Researcher: The target is the ferredoxin subunit of the naphthalene 1,2-dioxygenase system: MRIPLAQLPANGTHIVECDGRRVLLCRSQKGIHAIAEMCPHQKLSLDGGRVRGDFIMCPHHGARFNLEDGRSLSPLTTNGLTLYPVRIDGDMIEVDC

The starting binder is an antibody Fv: VH: QVQLVQSGAEVKKPGSSVKVSCKASGGTFGNSPVSWVRQAPGQGLEWMGWITPTSGKTNYAQKFQGRVIITADESSNTAYMELNSLKSEDTAVYYCAKIMVFYGYGGRPVYIFILEIWGQGTMVTVSS VL: DIVLTQTPLSLPVSLGDQASISCRSSQSVVDSNGRTRLHWYLQKPGQSPKLLIYKGSKRASGVPDRFSGSGSGTDFTLKISRVEAEDLGVYFCSQSLQEDSITFGAGTKLELK

In silico complex, binder last:
């Protein structure tokens, strides 16, 4: 799955479809991350969630997750994010689904 | 953007050794392993081994274990393949290739061993 | 080692033809995470091999969409919807399931009739 880096703004999110899965690209201060779109807390979309430092906050209930290792940073859930490997190839983001 | 530039053709006698270089140009190897593959005239491709330049970790195909030494010099952005005890059946074009790298959990590299970028090849002829 | 058997070994075509190349592995090349470890390379005359298709179906950067890869488990197919002169050369499949035992098919030569 390849997408232009320009489609992912700083501290932003972008949904892509990858092998029948919905994957959320997140751009943080530390780089580009790919996660499962649905929040582990209540299976609502993390798209448009607040991306800061190296975490994303779910826009629905404020659950926070570390984007490097997926672990939950709030008591709302013990379940972490599913992460997908990424790379940057020139001006393109590539996800290994 | 990254290009792999290999050393020039060599003619060798049986029993000698050859050392082929592979330099990254227009960038670096980064965390990407460098793989070596050979192709005898009119024949298919044969994997020889790879090295991770940042750690120096190697993995060799069993056929070449004990005869091949793969090294890297991170400061010069160059990988090397040395093949010892040459025989006529070692006559081949030798390629280096950069392996595709993804970054996953915790920012750790994930290698899929896809030969993404290839050098131009180095002809090694072994004849008496 | 995983043996890859390509058919045909030679594929004569006219420009504009559809072309289909098969690669069969002696065992599944899908890893424990369900990822396909089967790739295709094209070696044009006088050139080094270049990555064409990886993980069974994904096109490498700059590869036109007339190339498609498909298959699963042990049976894989590379298709060219409309052959152009720049597509002529030798196609190799390769598997990377085992990092210490990377293997290639014998190649399929795509050539003009």
């Amino acid at each position: 799955m390849r997408i232009p880096l320009a489609q992912l703004p700083a501290n932003g999110t972008h949904i892509v479809e990858c092998d029948g899965r919905r994957v959320l690209l997140c751009r943080s201060q530390k780089g580009i991350h790919a996660i499962a779109e649905m929040c582990p807390h209540q299976k609502l979309s993390l798209d448009g969630g607040r991306v800061r430092g190296d975490f994303i906050m779910c826009p629905h209930h404020g659950a926070r997750f570390n984007l490097e290792d997926g672990r939950s940073l709030s008591p709302l859930t013990t379940n972490g994010l599913t992460l997908y490997p990424v790379r940057i190839d020139g001006d393109m983001i590539e996800v290994d689904c | 953007q990254v290009q792999l530039v290999q050393s020039g053709a060599e003619v060798k006698k049986p029993g000698s050794s050859v050392k082929v270089s592979c330099k990254a140009s227009g960038g670096t190897f980064g965390n990407s392993p460098v793989s070596w593959v050979r192709q005898a005239p009119g024949q298919g491709l044969e994997w020889m081994g790879w090295i991770t330049p940042t750690s120096g970790k190697t993995n060799y195909a069993q056929k070449f274990q004990g005869r091949v030494i793969i090294t890297a010099d991170e400061s010069s952005n160059t990988a090397y393949m040395e093949l010892n005890s040459l025989k006529s059946e070692d006559t081949a074009v030798y390629y280096c290739a950069k392996i595709m790298v993804f970054y996953g959990y915790g920012g750790r590299p994930v290698y899929i061993f896809i030969l993404e970028i290839w050098g131009q090849g180095t002809m090694v002829t072994v004849s008496s | 080692d995983i043996v890859l058997t390509q058919t045909p070994l030679s594929l004569p075509v006219s420009l504009g033809d559809q072309a289909s190349i098969s690669c069969r592995s002696s065992q599944s090349v899908v890893d424990s995470n369900g990822r396909t470890r089967l790739h295709w390379y094209l070696q044009k005359p006088g050139q080094s091999p270049k990555l064409l298709i990886y993980k069974g179906s994904k096109r490498a950067s700059g590869v036109p969409d007339r190339f498609s890869g498909s298959g699963s488990g042990t049976d894989f197919t590379l298709k060219i919807s409309r052959v152009e002169a720049e597509d002529l050369g030798v196609y190799f499949c390769s598997q990377s399931l085992q990092e210490d035992s990377i293997t290639f098919g014998a190649g399929t030569k795509l050539e003009l009739k």

Where do they meet?

Modeller: Numbering runs sequentially along each chain, with H: for heavy, L: for light and no prefix for the target. All structures and binding effects here are computed predictions, not laboratory measurements.

The site is largely acidic. In the CDR-H3 loop, H:F102 lies against P85, V86, R87, E94 and D96, while H:Y103 and H:G106 form backbone hydrogen bonds with V86 and E68, respectively. H:M100 and H:E116 meet R87. On the light chain, L:R35 and L:K55 form salt bridges with D96, L:K58 pairs with D19, and L:Y54 hydrogen-bonds to E94.

Researcher: The first candidate is H:I112→A/H:E116→D. The isoleucine grazes D96, and the glutamate forms a salt bridge with R87, near the like-charged D89. What happens?

Modeller: It is predicted to impair binding, so the start remains the incumbent, the best design so far. The alanine has no stable contact, the aspartate only brushes R87, and H:V110 leaves P85. Aspartate may be too short for the bridge.

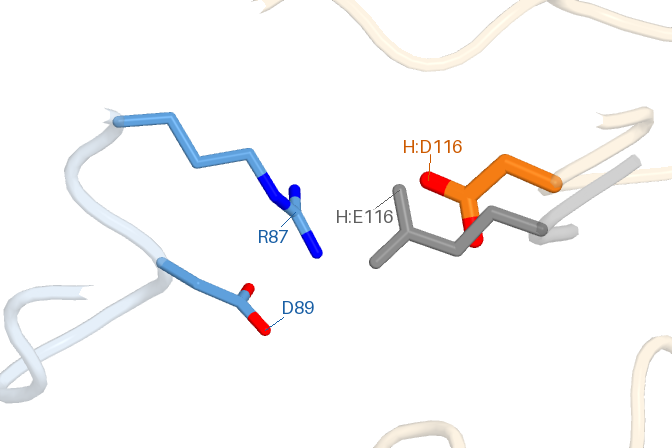
H:E116→D near R87 and D89, with the old side chain gray, the new orange and target residues blue. Dashes in these pictures mark polar contacts in a single prediction; the description keeps to bonds found in a majority of the models.

Researcher: What about H:P53→A/H:Y103→F/H:G106→R? The proline has no lasting contact, and the others make those backbone bonds to V86 and E68.

Modeller: This is predicted to improve binding and becomes the incumbent. Both backbone bonds persist, and H:A53 stays off the target. H:R106 rests against D69 and forms a salt bridge with it, despite the positive R71 nearby. That pairing plausibly helps, though the three replacements are not separated.

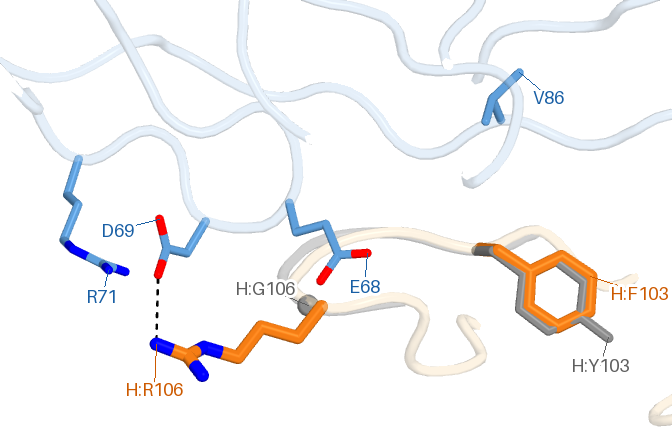
H:G106→R/H:Y103→F with E68, D69, R71 and V86.

Researcher: And H:R106→G/H:R108→S/H:V110→F? H:R106 holds E68 and D69, H:R108 has no regular partner, and H:V110 touches P85.

Modeller: It is predicted to impair binding greatly, and no reliable pose emerges. Losing the D69 bridge or crowding P85 could contribute.

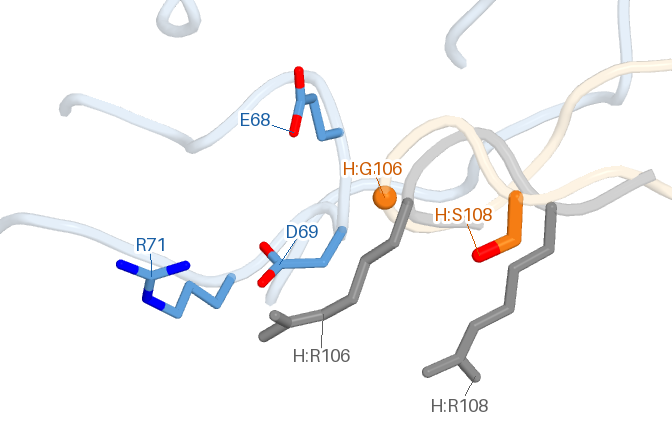
H:R106→G/H:R108→S with E68, D69 and R71.

Researcher: H:Y105→P/H:R106→G changes two residues that lie against D69. How does it fare?

Modeller: The pair is predicted to impair binding. Proline touches L83 instead, and glycine keeps only the E68 backbone bond. Giving up D69 is a likely cost, though proline may also constrain the loop.

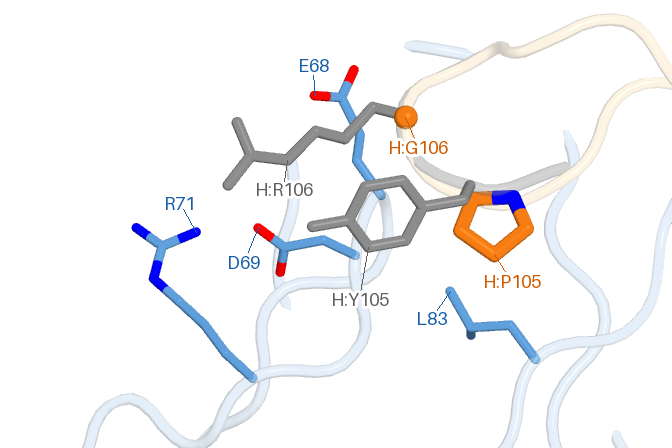
H:Y105→P/H:R106→G with E68, D69, R71 and L83.

Researcher: Next is H:F102→Y/H:F103→H/L:R35→I. H:F102 covers its patch, now including V95, H:F103 bonds to the V86 backbone, and L:R35 pairs with D96.

Modeller: These are predicted to impair binding severely, leaving the placement uncertain. Isoleucine cannot form the D96 salt bridge, which may be part of the reason.

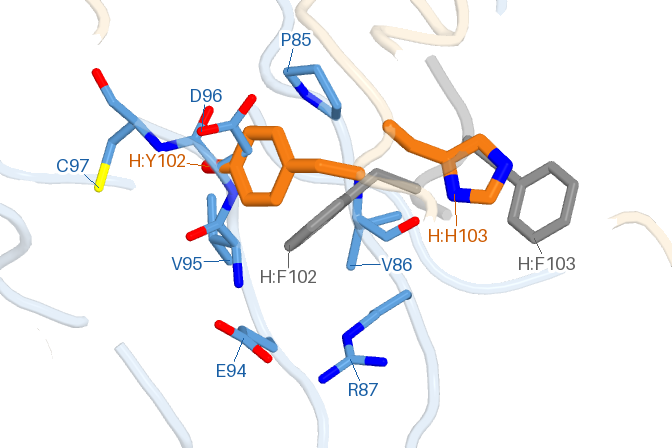
H:F102→Y/H:F103→H overlaid on the earlier pose, with P85 to R87 and E94 to C97.

Researcher: What of H:F102→Y/H:F103→V/H:R106→G/L:V30→D? The heavy residues engage that patch, V86 and E68 with D69, respectively. L:V30 has no steady partner.

Modeller: This is predicted to impair binding. H:Y102 gains a hydrogen bond to E94 but loses V95, both backbone bonds survive, and L:D30 makes no stable contact. The new bond may not compensate for the missing D69 bridge.

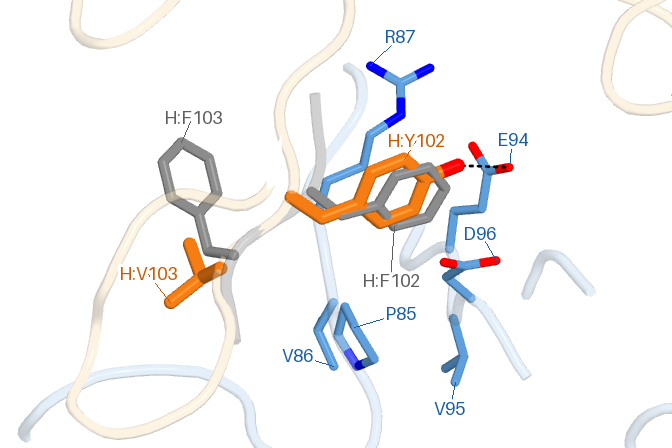
H:F102→Y/H:F103→V with P85 to R87 and E94 to D96.

Researcher: And H:F102→V/H:R106→Y/H:E116→Q, replacing the ring on that patch and the charged partners of D69 and R87?

Modeller: It is predicted to impair binding sharply, with no dependable pose. Valine offers less packing surface, and neither neutral replacement can form a salt bridge, so several losses probably add up.

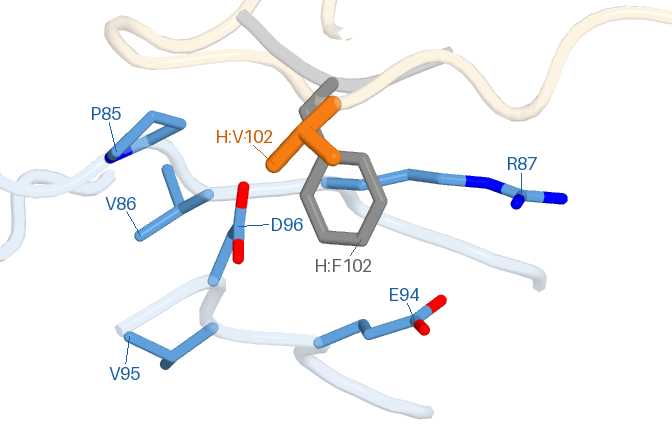
H:F102→V with P85 to R87 and E94 to D96.

Researcher: H:F102→L/H:G104→R/L:R37→Y alters the same ring, a glycine skimming E68 and P85, and an arginine grazing D96. The result?

Modeller: The set is predicted to impair binding greatly, and the complex is unresolved. Leucine may fit less well than a flat ring, or the loop may need glycine's small size.

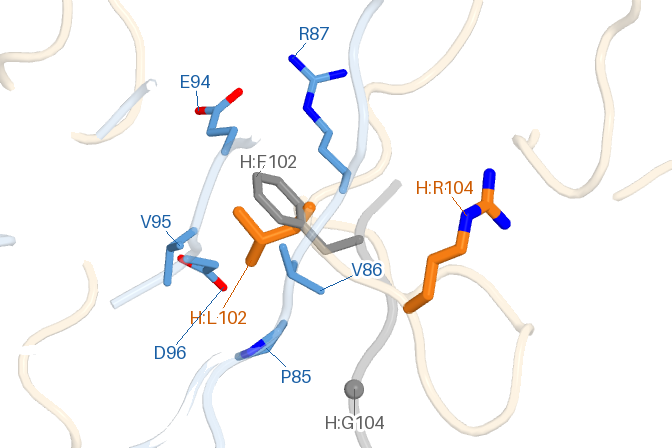
H:F102→L/H:G104→R overlaid on the earlier pose, with P85 to R87 and E94 to D96.

Researcher: Consider H:F103→I/H:Y105→K/H:I112→M/L:Y54→E. In the incumbent these contact V86, D69, D96 and E94, respectively.

Modeller: They are predicted to impair binding heavily, and the pose shifts. The V86 bond holds, but H:K105 lies against L83 and H:M112 only brushes D96. L:E54 sits near E94, while L:K58 switches from D19 to E94. Repulsion between the glutamates may drive the rearrangement.

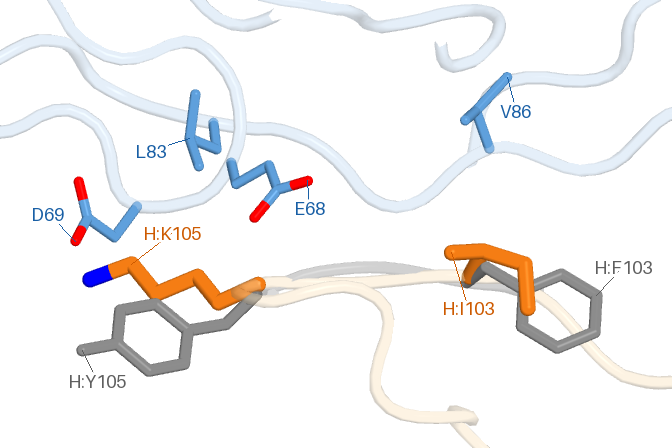
H:F103→I/H:Y105→K with E68, D69, L83 and V86.

Researcher: How about H:M100→Q/H:R106→K/H:V110→M/L:K58→H? The old side chains touch R87, bridge to D69, touch P85 and bridge to D19, in that order.

Modeller: This is predicted to impair binding severely, with no trustworthy arrangement. Mostly neutral histidine probably pairs poorly with D19. Lysine retains the charge at H:106, but cannot be judged alone here.

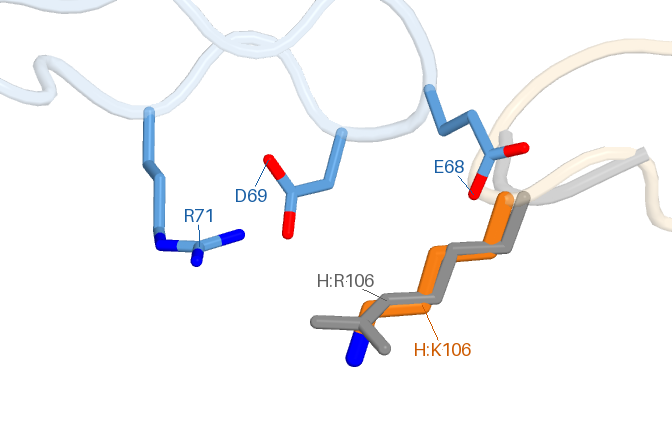
H:R106→K with E68, D69 and R71.

Researcher: Take H:F102→Y/H:R106→G/L:S32→G, which changes the packing ring, the D69 bridge and a serine without lasting contact.

Modeller: It is predicted to impair binding greatly. H:Y102 hydrogen-bonds to E94 and L:K55 gains a bridge there, but the V95 contact and D69 bridge disappear. L:G32 stays unengaged. The contacts do not explain why the setback exceeds that of the earlier candidate with both heavy replacements.

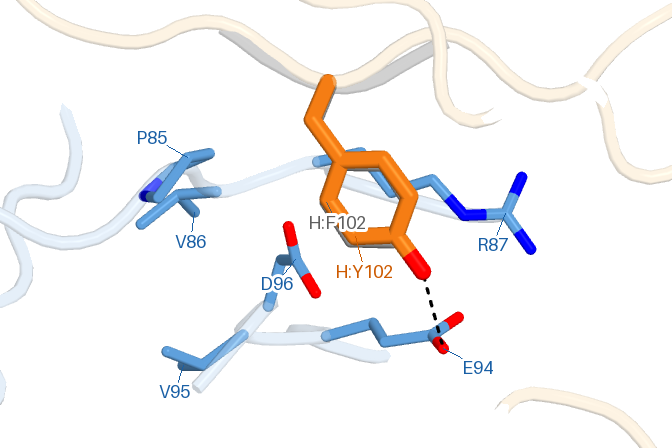
H:F102→Y with P85 to R87 and E94 to D96.

Researcher: What about H:T52→V/H:F103→Y/H:I112→L/L:N33→K? H:F103 bonds to V86 and H:I112 rests on D96. The others lack stable contacts.

Modeller: The combination is predicted to improve binding and becomes the incumbent. The V86 bond remains, H:L112 only grazes D96, H:F102 loses V95, and neither H:V52 nor L:K33 engages the target. These contacts do not account for the gain, though extra positive charge might suit the acidic surface.

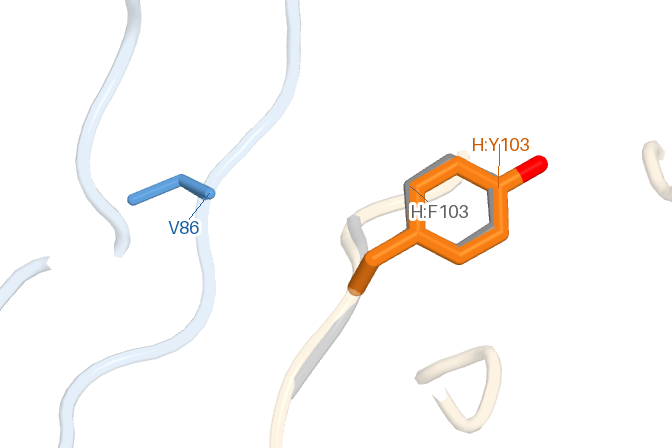
H:F103→Y with V86.

Researcher: Next is H:V101→K/H:Y103→A/H:Y105→W/L:Y54→R. The valine brushes R87, and the tyrosines contact V86, D69 and E94, respectively.

Modeller: Together they are predicted to impair binding sharply, and no clear pose forms. Lysine may repel R87, and arginine may not reproduce the tyrosine's fit against E94.

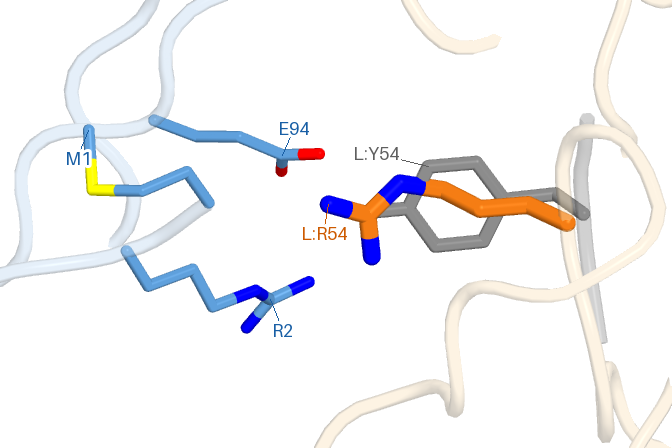
L:Y54→R overlaid on the earlier pose, with M1, R2 and E94.

Researcher: And H:F102→P/H:E116→I? The ring spans its original patch, and the glutamate pairs with R87.

Modeller: This is predicted to impair binding greatly, with the binder's position uncertain. Removing aromatic packing and a salt bridge together probably leaves R87 poorly held.

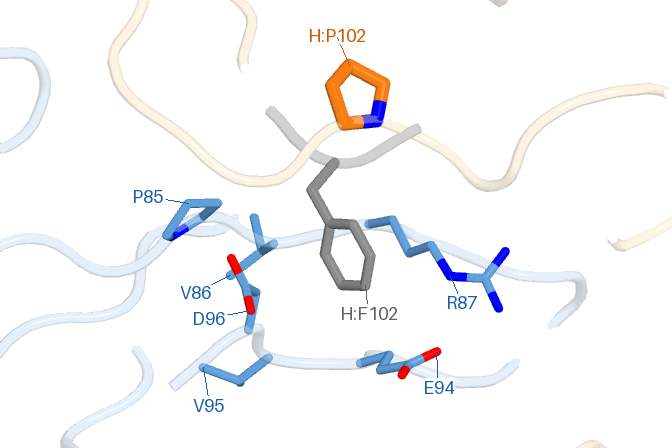
H:F102→P overlaid on the earlier pose, with P85 to R87 and E94 to D96.

Researcher: L:R35→Y/L:Y54→K/L:K55→R changes both salt-bridge partners of D96 and the tyrosine bonded to E94. What follows?

Modeller: It is predicted to impair binding severely, without a reliable pose. Net charge is unchanged, which suggests that side-chain shape and charge placement matter.

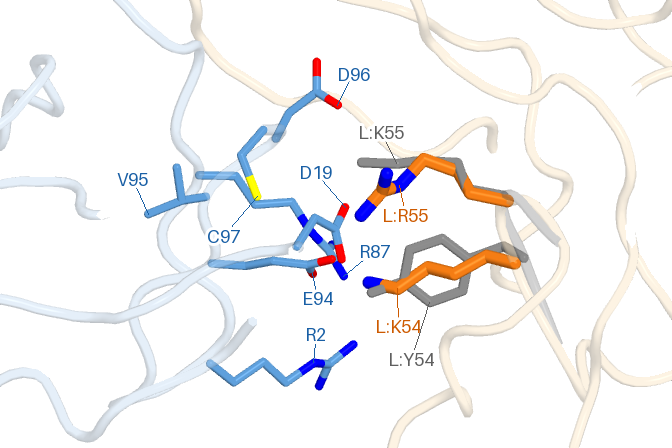
L:Y54→K/L:K55→R overlaid on the earlier pose, with residues including D19, E94 and D96.

Researcher: And H:M100→Y/L:Y54→K/L:K55→D, where the old residues contact R87, E94 and D96, respectively?

Modeller: These are predicted to impair binding heavily, and the interface is undefined. Aspartate would put a negative charge where lysine pairs with D96, a plausible penalty.

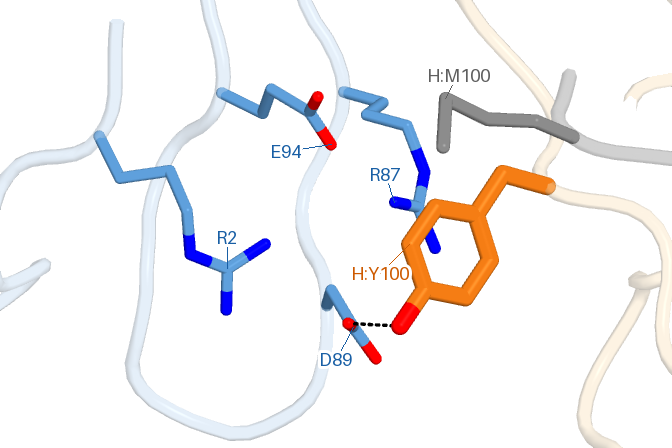
H:M100→Y with R2, R87, D89 and E94.

Researcher: H:M100→K/H:F102→L replaces two side chains lying against R87. How does that do?

Modeller: It is predicted to impair binding greatly, with no convincing placement. Lysine may repel R87, while leucine may cover less of the surrounding patch.

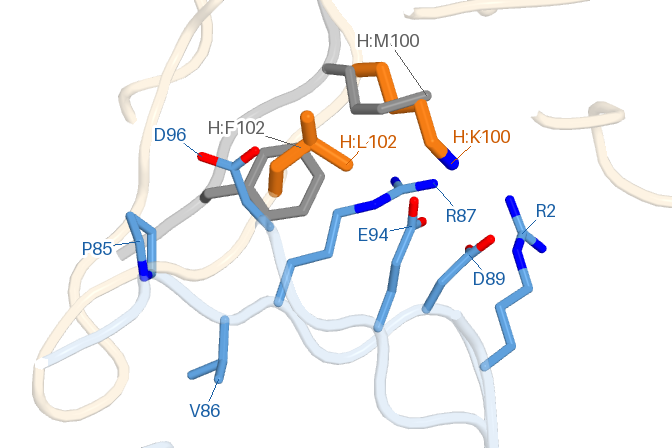
H:M100→K/H:F102→L overlaid on the earlier pose, with residues including P85, R87, E94 and D96.

Researcher: What about H:I99→S/H:G107→N? Neither old residue has a steady contact.

Modeller: The pair is predicted to improve binding and becomes the incumbent. H:N107 hydrogen-bonds to E68, H:S99 stays off the target, and H:R106 no longer sits near R71. The added bond and reduced repulsion may both help, though a contribution from the serine cannot be excluded.

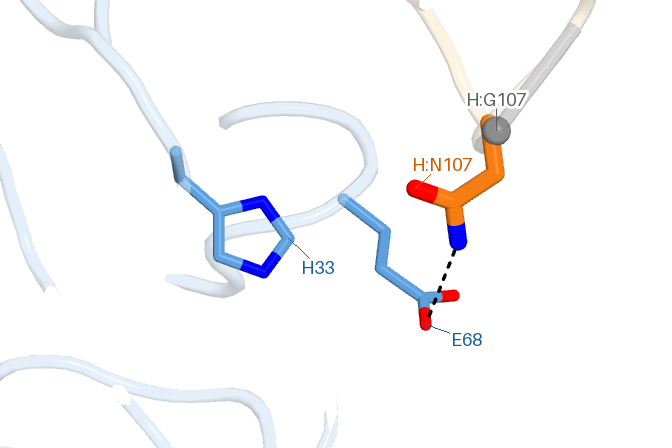
H:G107→N with H33 and E68.

Researcher: Which design is best overall?

Modeller: This incumbent, which is predicted to improve binding greatly over the start and has a confidently modelled interface. It carries H:T52→V/H:P53→A/H:I99→S/H:G106→R/H:G107→N/H:I112→L/L:N33→K, with H:Y103 restored.

Its sequence is: VH: QVQLVQSGAEVKKPGSSVKVSCKASGGTFGNSPVSWVRQAPGQGLEWMGWIVATSGKTNYAQKFQGRVIITADESSNTAYMELNSLKSEDTAVYYCAKSMVFYGYRNRPVYLFILEIWGQGTMVTVSS VL: DIVLTQTPLSLPVSLGDQASISCRSSQSVVDSKGRTRLHWYLQKPGQSPKLLIYKGSKRASGVPDRFSGSGSGTDFTLKISRVEAEDLGVYFCSQSLQEDSITFGAGTKLELK

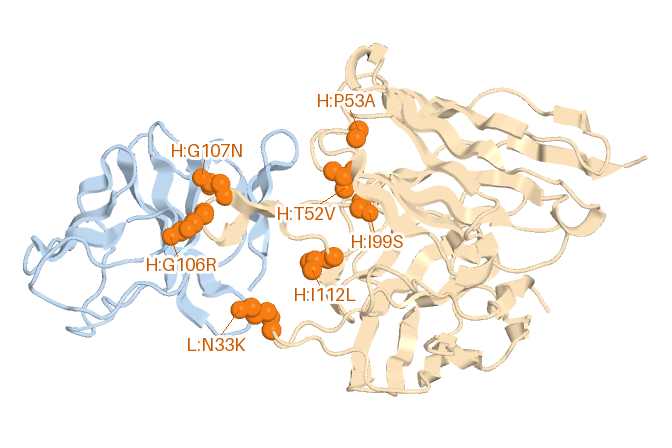
The whole final complex, with the target pale blue, the binder pale orange and side chains that differ from the start as orange spheres.

Researcher: What does this target want from a binder?

Modeller: The predictions favor phenylalanine at H:102 across the patch from P85 to R87, E94 and D96, with backbone bonds from H:103 to V86 and H:106 to E68. The V86 bond tolerates several side chains, though the favored designs use tyrosine or phenylalanine. Around E68 and D69, they favor aromatic H:Y105, positive H:R106 and hydrogen-bonding H:N107. They retain nonpolar H:M100 and acidic H:E116 at R87, and compact H:V110 at P85. The light chain supplies L:Y54 for E94, and positive L:R35, L:K55 and L:K58 for D96 and D19.

The predictions disfavor candidates that replace H:F102 or L:Y54, give up those salt bridges, or put acids beside E94 and D96 or lysine beside R87. Because every candidate combines replacements, each single-position preference remains an inference.